The starting design was a 65-residue minibinder that lay against the flagellar assembly factor FliW from Desulfovibrionaceae, gripping it with an N-terminal loop, two strands and a helix. All structures and binding effects described here were predicted by computation, and none was measured.

Target sequence: MTRLGEREISTDAILHFPRGLVGLEDKRVFTLLPVREGDSPFLLLQCVTDPGLGLLVADPYSFLDDYDVKIENPDRKALKVGNIRQLAILVTVTIPQDKPEDTTLNLQGPIVINTETKIGLQIPQTEAGYPTHFRPIGS

Starting binder sequence: QVFYMPIEIRIVPDRDENGNPIVYLFSREIPFEDLTPEQQERYLNDRRDFEELADLLDGRGGRRR

Backbone model:
């Protein structure tokens, strides 16, 4: 740690989104931060240049057994994929104010990150019929 | 959905041993008392809602354990 309570952010934690995200096309540099201590399917995708801009994201495979993200050749090229095991998948999480039981995951808009090149893309899954408001708490 | 965490990130330009431009990134937590009242409200509401979500999921048998 540096003095004054600062922490250096590892270059391995910095992610580059050449197309931004849907609705945030001008925000291109993000980092992943923990939201709570310990193991969690949740992370914060924080814009490096805009401190008010963080998105709650989650590992969809912590909630689903079957989630097949299609990545076509132009997106594989943009991600600079050498091996499909390089890719990680995150989805955005919406917690309605005061109603966390109504939380949803956007399964139609996965965020795909190449963990080796640190390039990320949000890749809409328009033909697969995945919901934009999947409820992980269905009881 | 925007989720607020009270951090700031500082960008420090530098040069490597070959004279090439590089940057360092540093983060720090903003003390609660230094946040504006609006930021304080956002932080408390978002944190309460997130912690309640996490508790609901842990009660389902915790996939991480």
């Amino acid at each position: 740690m540096t003095r004054l309570g600062e922490r250096e952010i590892s270059t391995d934690a910095i992610l580059h989104f050449p197309r931004g995200l849907v609705g945030l096309e001008d925000k291109r540099v993000f980092t992943l931060l923990p939201v709570r201590e310990g193991d969690s399917p949740f992370l914060l995708l924080q814009c490096v240049t805009d401190p008010g801009l963080g998105l709650l994201v989650a590992d969809p495979y912590s909630f689903l057994d079957d989630y097949d993200v299609k990545i076509e050749n132009p997106d594989r090229k943009a991600l600079k994929v050498g091996n499909i095991r390089q890719l990680a998948i995150l989805v955005t999480v919406t917690i309605p104010q005061d109603k966390p039981e109504d939380t949803t995951l956007n399964l139609q808009g996965p965020i795909v990150i190449n963990t080796e090149t640190k390039i990320g893309l949000q890749i809409p899954q328009t033909e697969a019929g995945y919901p934009t408001h999947f409820r992980p708490i269905g009881s | 959905q925007v989720f607020y965490m009270p951090i700031e990130i500082r960008i420090v330009p530098d040069r490597d041993e070959n004279g090439n431009p590089i940057v360092y990134l540093f983060s720090r937590e903003i003390p609660f008392e230094d946040l504006t009242p609006e930021q304080q409200e956002r932080y408390l509401n978002d944190r309460r809602d997130f912690e309640e979500l996490a508790d609901l999921l842990d009660g389902r048998g915790g996939r991480r354990r």

In the binder's loop, Phe3 rested on target Val35, Leu44 and Leu56. The second strand ran alongside the target's N-terminal segment, making backbone hydrogen bonds to its Arg7 and Ile9. The helix set Phe50, Leu53 and Leu57 against a hydrophobic patch around target Phe42, with salt bridges to target Arg36 and Asp98 at the margins. Each mutant was built on and compared with the template, meaning the best design up to that point.

The first mutant, Leu53→Ile + Leu57→Tyr, altered two helix leucines. Both had touched target Phe42 and Ile137, with the former also reaching Ile95 and Thr103 and the latter Phe63. Predicted binding was greatly reduced, and no reliable pose emerged. A β-branched residue and a bulky phenol may each have fitted poorly, but their effects could not be separated.

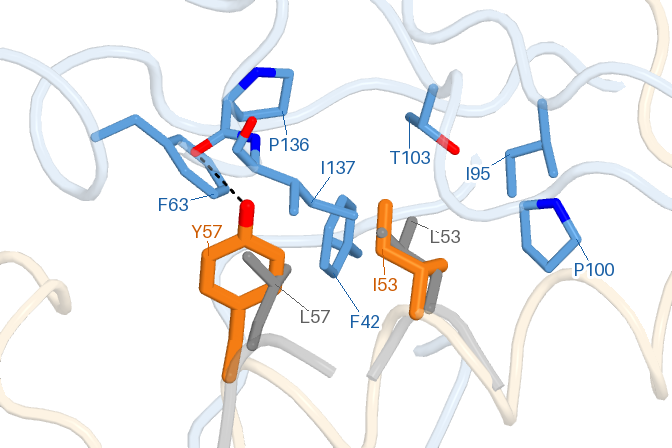
Leu53→Ile + Leu57→Tyr near target Phe42, Phe63, Ile95 and Ile137, with old side chains in gray, new ones in orange and target residues in blue. The close-ups each come from a single predicted structure, whose polar contacts are dashed; only those that persist from model to model count as bonds in the text.

Glu52→Ile + Ala54→Leu changed a helix residue that lay on target Pro100 and another that only grazed target Arg36. Predicted binding was essentially unchanged. Ile52 stayed on Pro100 and Leu54 reached target Arg36 and Phe42, while binder Leu56 lost touch with target Ile137. More hydrophobic surface at these positions seemed to bring no net benefit.

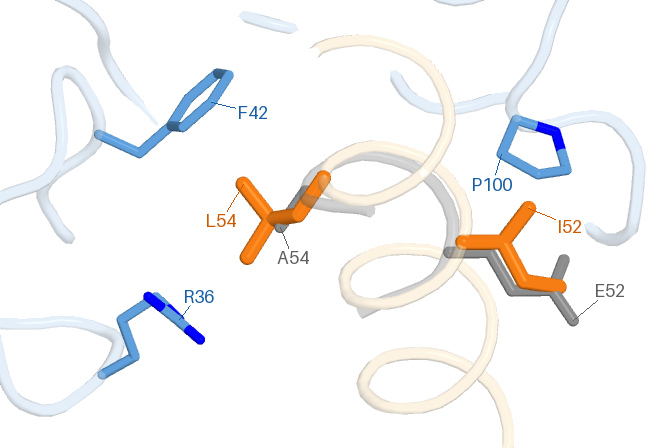
Glu52→Ile + Ala54→Leu beside target Arg36, Phe42 and Pro100.

In Arg10→Asn + Leu53→Ser, the first-strand arginine had formed a salt bridge with target Glu6, and the leucine had sat in the hydrophobic patch. The pair was computed to be highly unfavorable, and the binder could not be placed with confidence. A small, polar serine would probably leave the patch poorly covered, although removing the charge could also have mattered.

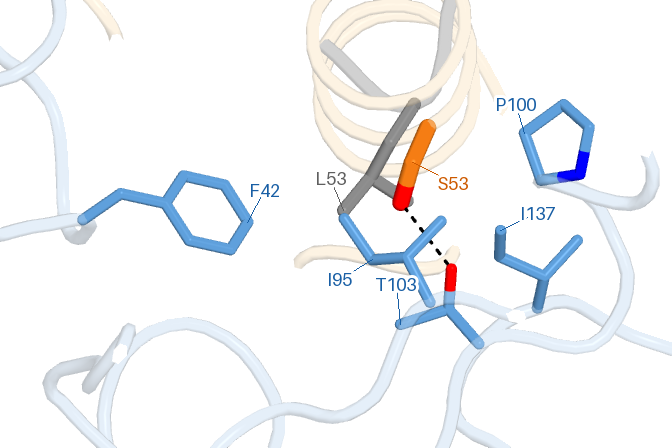
Leu53→Ser among target Phe42, Ile95, Thr103 and Ile137.

Ile7→Thr + Arg48→Ile replaced a first-strand residue resting on target Gln46 and a helix residue paired with target Asp98. This mutant was expected to be a much weaker binder. It gave no dependable pose, so the cost of a more polar strand could not be told apart from that of giving up the salt bridge.

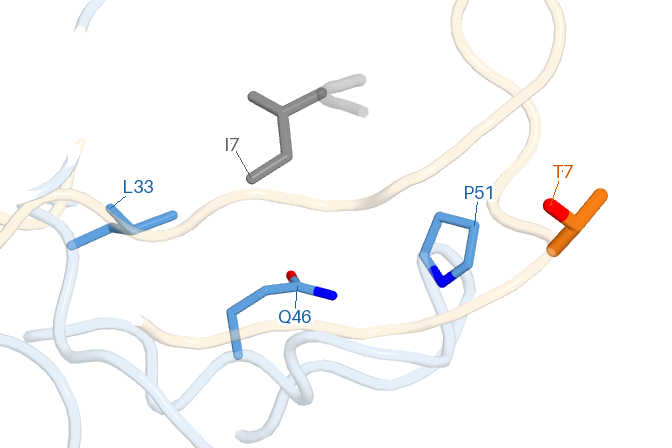
Ile7→Thr, laid onto the template's pose, with target Leu33, Gln46 and Pro51.

Arg47→Tyr + Leu56→Trp involved two helix positions. Arg47 had hydrogen-bonded to the backbone of target Val35, and the leucine had lain against target Pro100, Glu101 and Ile137. Predicted binding was sharply reduced, leaving the binder's position uncertain. The indole may have been too large for the leucine's site, though it was not tested alone.

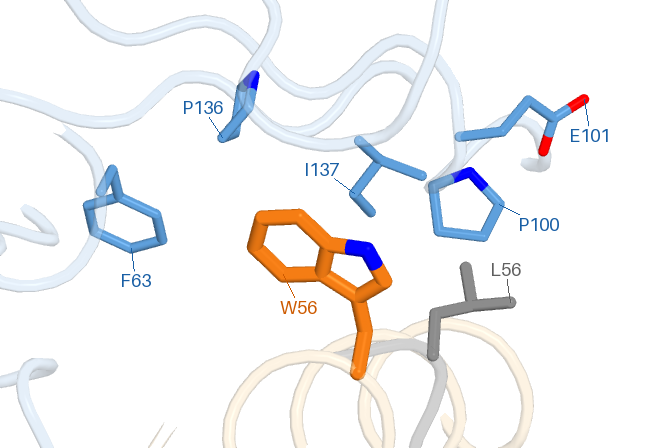
Binder Leu56→Trp with target Phe63, Pro100, Glu101 and Ile137.

Ser27→Phe was a single change in the second strand, where serine had made a backbone hydrogen bond to target Arg7 and touched target Ile9. It left predicted binding about the same. The phenylalanine kept those interactions and extended to target Thr31 and Leu33, but binder Phe3 came away from target Leu56, which may have offset the gain.

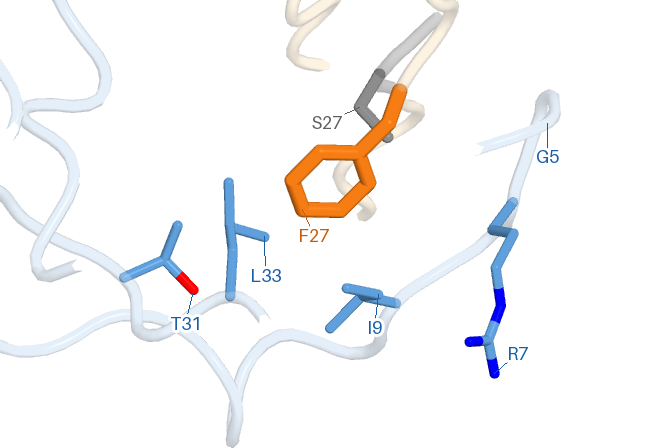
Ser27→Phe next to target Arg7, Ile9, Thr31 and Leu33.

Phe3→Ile + Leu57→Phe exchanged the loop's ring, seated on target Val35, Leu44 and Leu56, and the helix leucine that met target Phe42, Phe63 and Ile137. The combination was computed to be very unfavorable, and no trustworthy complex was obtained. Both positions remained hydrophobic, suggesting that shape mattered at one or both.

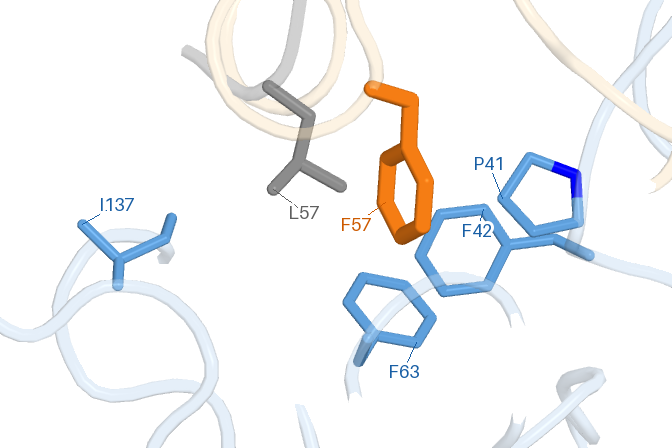
Leu57→Phe, overlaid on the template's pose, with target Phe42, Phe63 and Ile137.

Arg10→Gln + Leu57→Ser put neutral polar residues in place of the salt bridge partner of target Glu6 and the leucine beside target Phe63. A far weaker binder was expected, and its placement was unresolved. Lost hydrophobic contact at position 57 was a plausible cause, with the share of position 10 unknown.

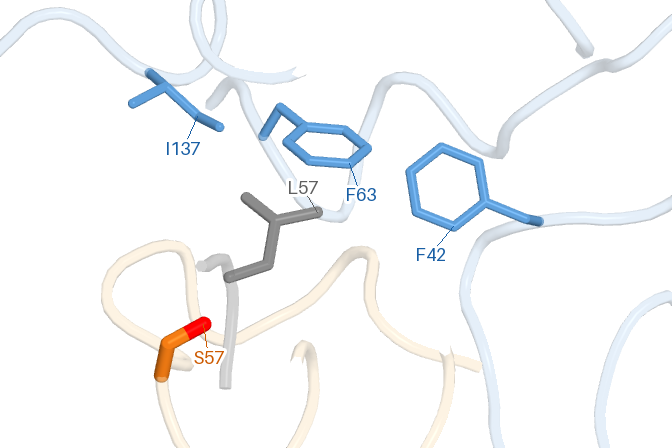
Leu57→Ser, superimposed on the template's pose, near target Phe42, Phe63 and Ile137.

Arg47→Met + Arg64→Pro replaced the arginine bonded to the backbone of target Val35 and one near the C-terminus that had no lasting target contact. Predicted binding was effectively unchanged. Met47 only brushed Val35, so that hydrogen bond appeared dispensable. The earlier drop with Arg47→Tyr + Leu56→Trp therefore more likely came from one or both of the new aromatic rings.

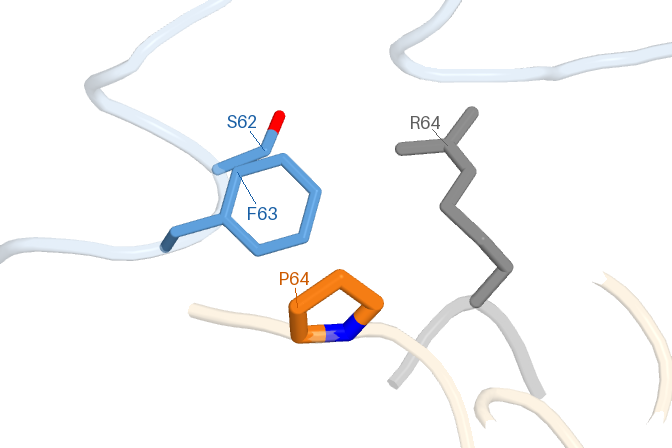
Arg64→Pro near target Ser62 and Phe63, with the template laid onto the mutant's pose.

Ser27→Ile returned to the strand serine that lay along target Arg7 and Ile9. Predicted binding was improved, and this mutant replaced the starting design as the template. Ile27 kept the backbone bond and touched both Ile9 and Leu33 of the target, although binder Arg10 lost its salt bridge to Glu6. Isoleucine suits a strand, and it may have supplied hydrophobic contact without the disturbance caused by the larger phenylalanine.

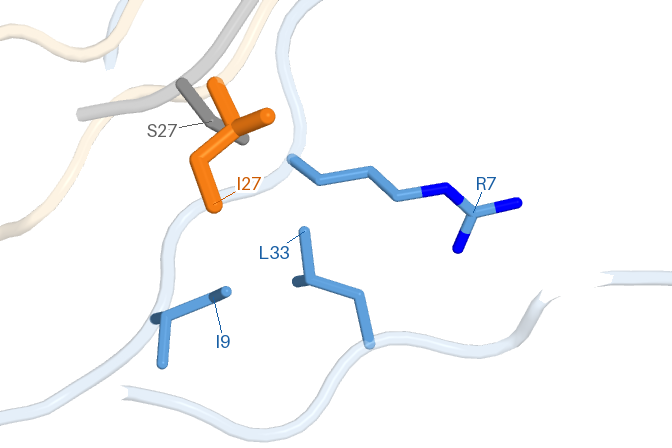
Ser27→Ile with target Arg7, Ile9 and Leu33.

Glu52→Met changed only the helix glutamate lying on target Pro100. It was computed to be roughly neutral. Met52 held the same contact and binder Met5 gained target Leu33, while the second strand lost backbone bonds to target Ile9 and Thr11. As in the mutant carrying Ile52, a hydrophobic side chain here offered no evident advantage.

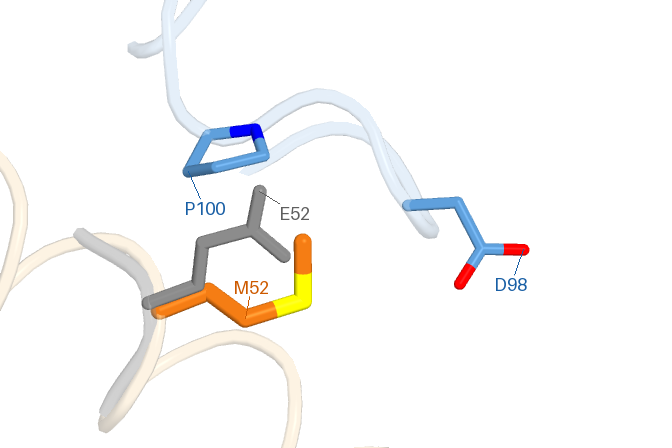
Glu52→Met beside target Asp98 and Pro100.

Gln1→Ser + Glu52→Arg combined a change at that glutamate with one at the N-terminus, which in the template only skimmed the target around Leu55 and Thr94. The mutant was expected to be a stronger binder and became the template. Ser1 made a backbone hydrogen bond with target Leu56, and Met5 reached target Leu33. Arg52 stayed on Pro100 while bonding to the backbone of target Asp98. A smaller first residue may have let the loop settle closer, and a positive charge probably suited the acidic target loop bearing Asp98 and Glu101. Neither change was isolated.

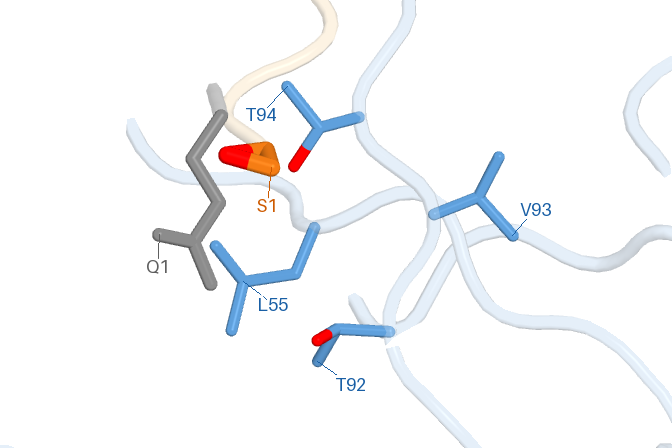
Gln1→Ser with target Leu55, Thr92, Val93 and Thr94.

In Met5→Ser + Leu57→Met, the loop methionine had covered target Leu33 and Leu44, and the leucine had met target Phe42, Phe63 and Ile137. Predicted binding was reduced. Met57 retained the leucine's partners, but Ser5 hardly reached the target and binder Leu53 lost target Ile137. The shortened loop side chain was a likely contributor, though the more flexible Met57 could have carried a cost too.

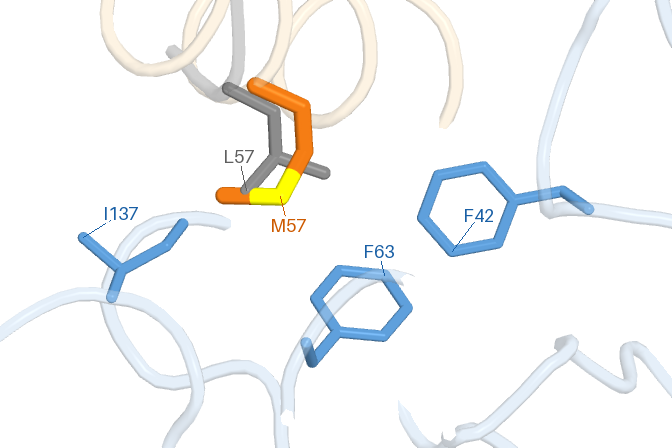
Leu57→Met against target Phe42, Phe63 and Ile137.

Ile27→Trp + Leu53→Trp enlarged a strand residue that in this template lightly touched target Arg7, Ile9 and Leu33, and the leucine on target Phe42, Ile95, Thr103 and Ile137. The pair was computed to be unfavorable. Trp27 lay more firmly on its neighbors, and Trp53 left Ile137 while spreading to target Phe63, Val93 and Pro100. Elsewhere, binder Phe3 lost target Val35, Met5 lost Leu33, and Arg52 lost its bond to Asp98. The large rings seemed to win their contacts at the expense of the surrounding fit.

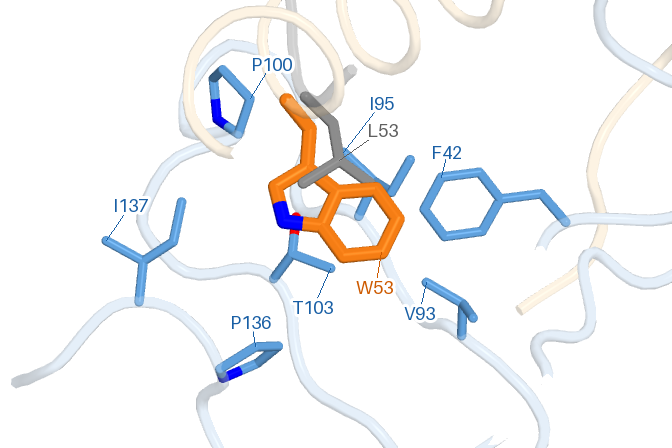
Binder Leu53→Trp among target Phe42, Val93, Ile95, Pro100 and Thr103.

Phe50→Asn replaced the helix ring seated among target Val35, Arg36, Phe42, Leu56 and Ile95. This change alone greatly reduced predicted binding. Asn50 made only glancing contact with those residues, and binder Arg47 lost its bond to Val35. A short polar amide apparently could not fill this largely nonpolar site.

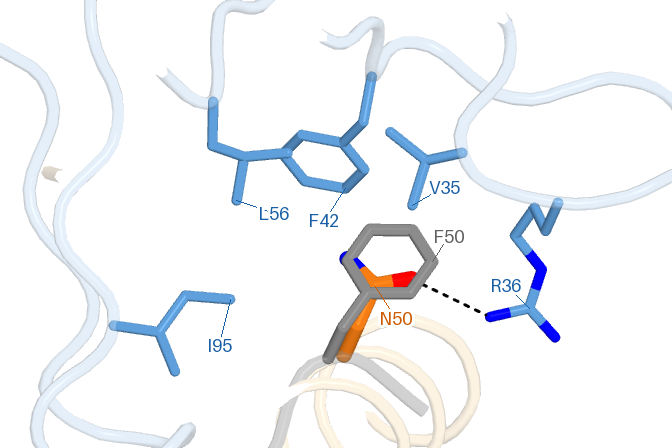
Phe50→Asn surrounded by target Val35, Arg36, Phe42, Leu56 and Ile95.

Tyr24→Arg + Leu25→Thr altered neighbors in the second strand. In the template, the tyrosine had touched target Thr11, and the leucine target Ile14, Thr31 and Val48. The changes were computed to be favorable, and both were carried into the template. Arg24 formed a salt bridge with target Glu8, while Thr25 lay on target Ile9 and shared a backbone hydrogen bond with it. Binder Ile9 gained target Pro51, and binder Arg10 bonded to the backbone of target Met1, though close to the like-charged Arg3. Charge pairing and a strand-favoring threonine may together have aligned the strand better, but their separate shares were unknown.

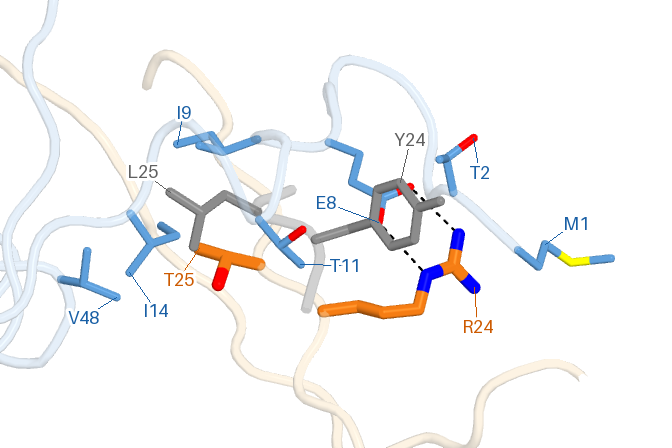
Tyr24→Arg + Leu25→Thr with target Glu8, Ile9, Thr11, Ile14 and Val48.

Arg28→Pro + Phe50→Leu changed a second-strand residue resting on target Gly5 and Glu6, along with the helix ring that spanned the site between target Val35 and Ile95. The mutant was expected to be a much weaker binder. The pose shifted, Pro28 made no consistent contact, and Leu50 kept target Val35, Arg36 and Phe42 but fell short of Leu56 and Ile95. Binder Phe3 also lost target Val35 and Leu56. Leucine may have been too small for the site, and proline may have distorted the strand.

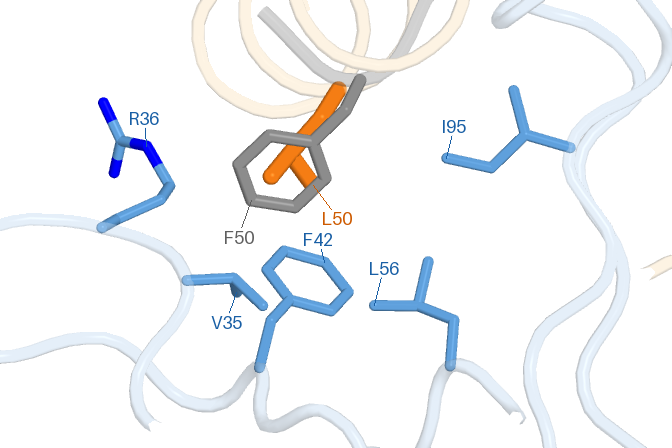
Phe50→Leu with target Val35, Arg36, Phe42, Leu56 and Ile95.

The best design overall carried Gln1→Ser + Tyr24→Arg + Leu25→Thr + Ser27→Ile + Glu52→Arg. Its interface was modelled with confidence, and it was expected to be a far stronger binder than the starting design.

Final binder sequence: SVFYMPIEIRIVPDRDENGNPIVRTFIREIPFEDLTPEQQERYLNDRRDFERLADLLDGRGGRRR

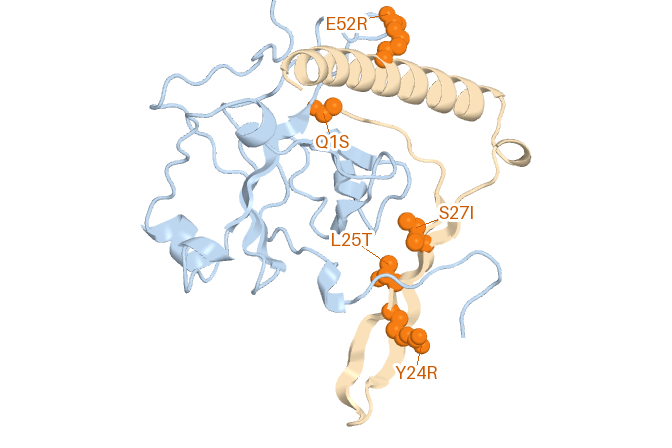
The whole final complex, with the target in pale blue, the binder in pale orange and the side chains that differ from the start as orange spheres.

Taken together, the predictions favored a binder with closely fitted hydrophobic residues on the patch around FliW's Phe42. The clearest case was binder Phe50, whose ring reached target Leu56 and Ile95. Keeping binder Leu53 and Leu57 was also favored, as every mutant that altered either fared worse, though always with a second change present. Thinner evidence of the same kind supported Phe3, Met5, Ile7 and Leu56 of the binder. Along the target's N-terminal segment, the predictions preferred a backbone-paired strand with a medium-sized, β-branched hydrophobic residue at position 27, and Arg24 with Thr25 facing target Glu8 and Ile9. They also favored a small residue at position 1 combined with arginine at 52, beside the target's acidic loop. Extra hydrophobic bulk at 52 and 54 brought no predicted gain. The changes to avoid were small polar residues at the hydrophobic anchors, aromatic rings in place of the helix leucines and, possibly, proline in the pairing strand.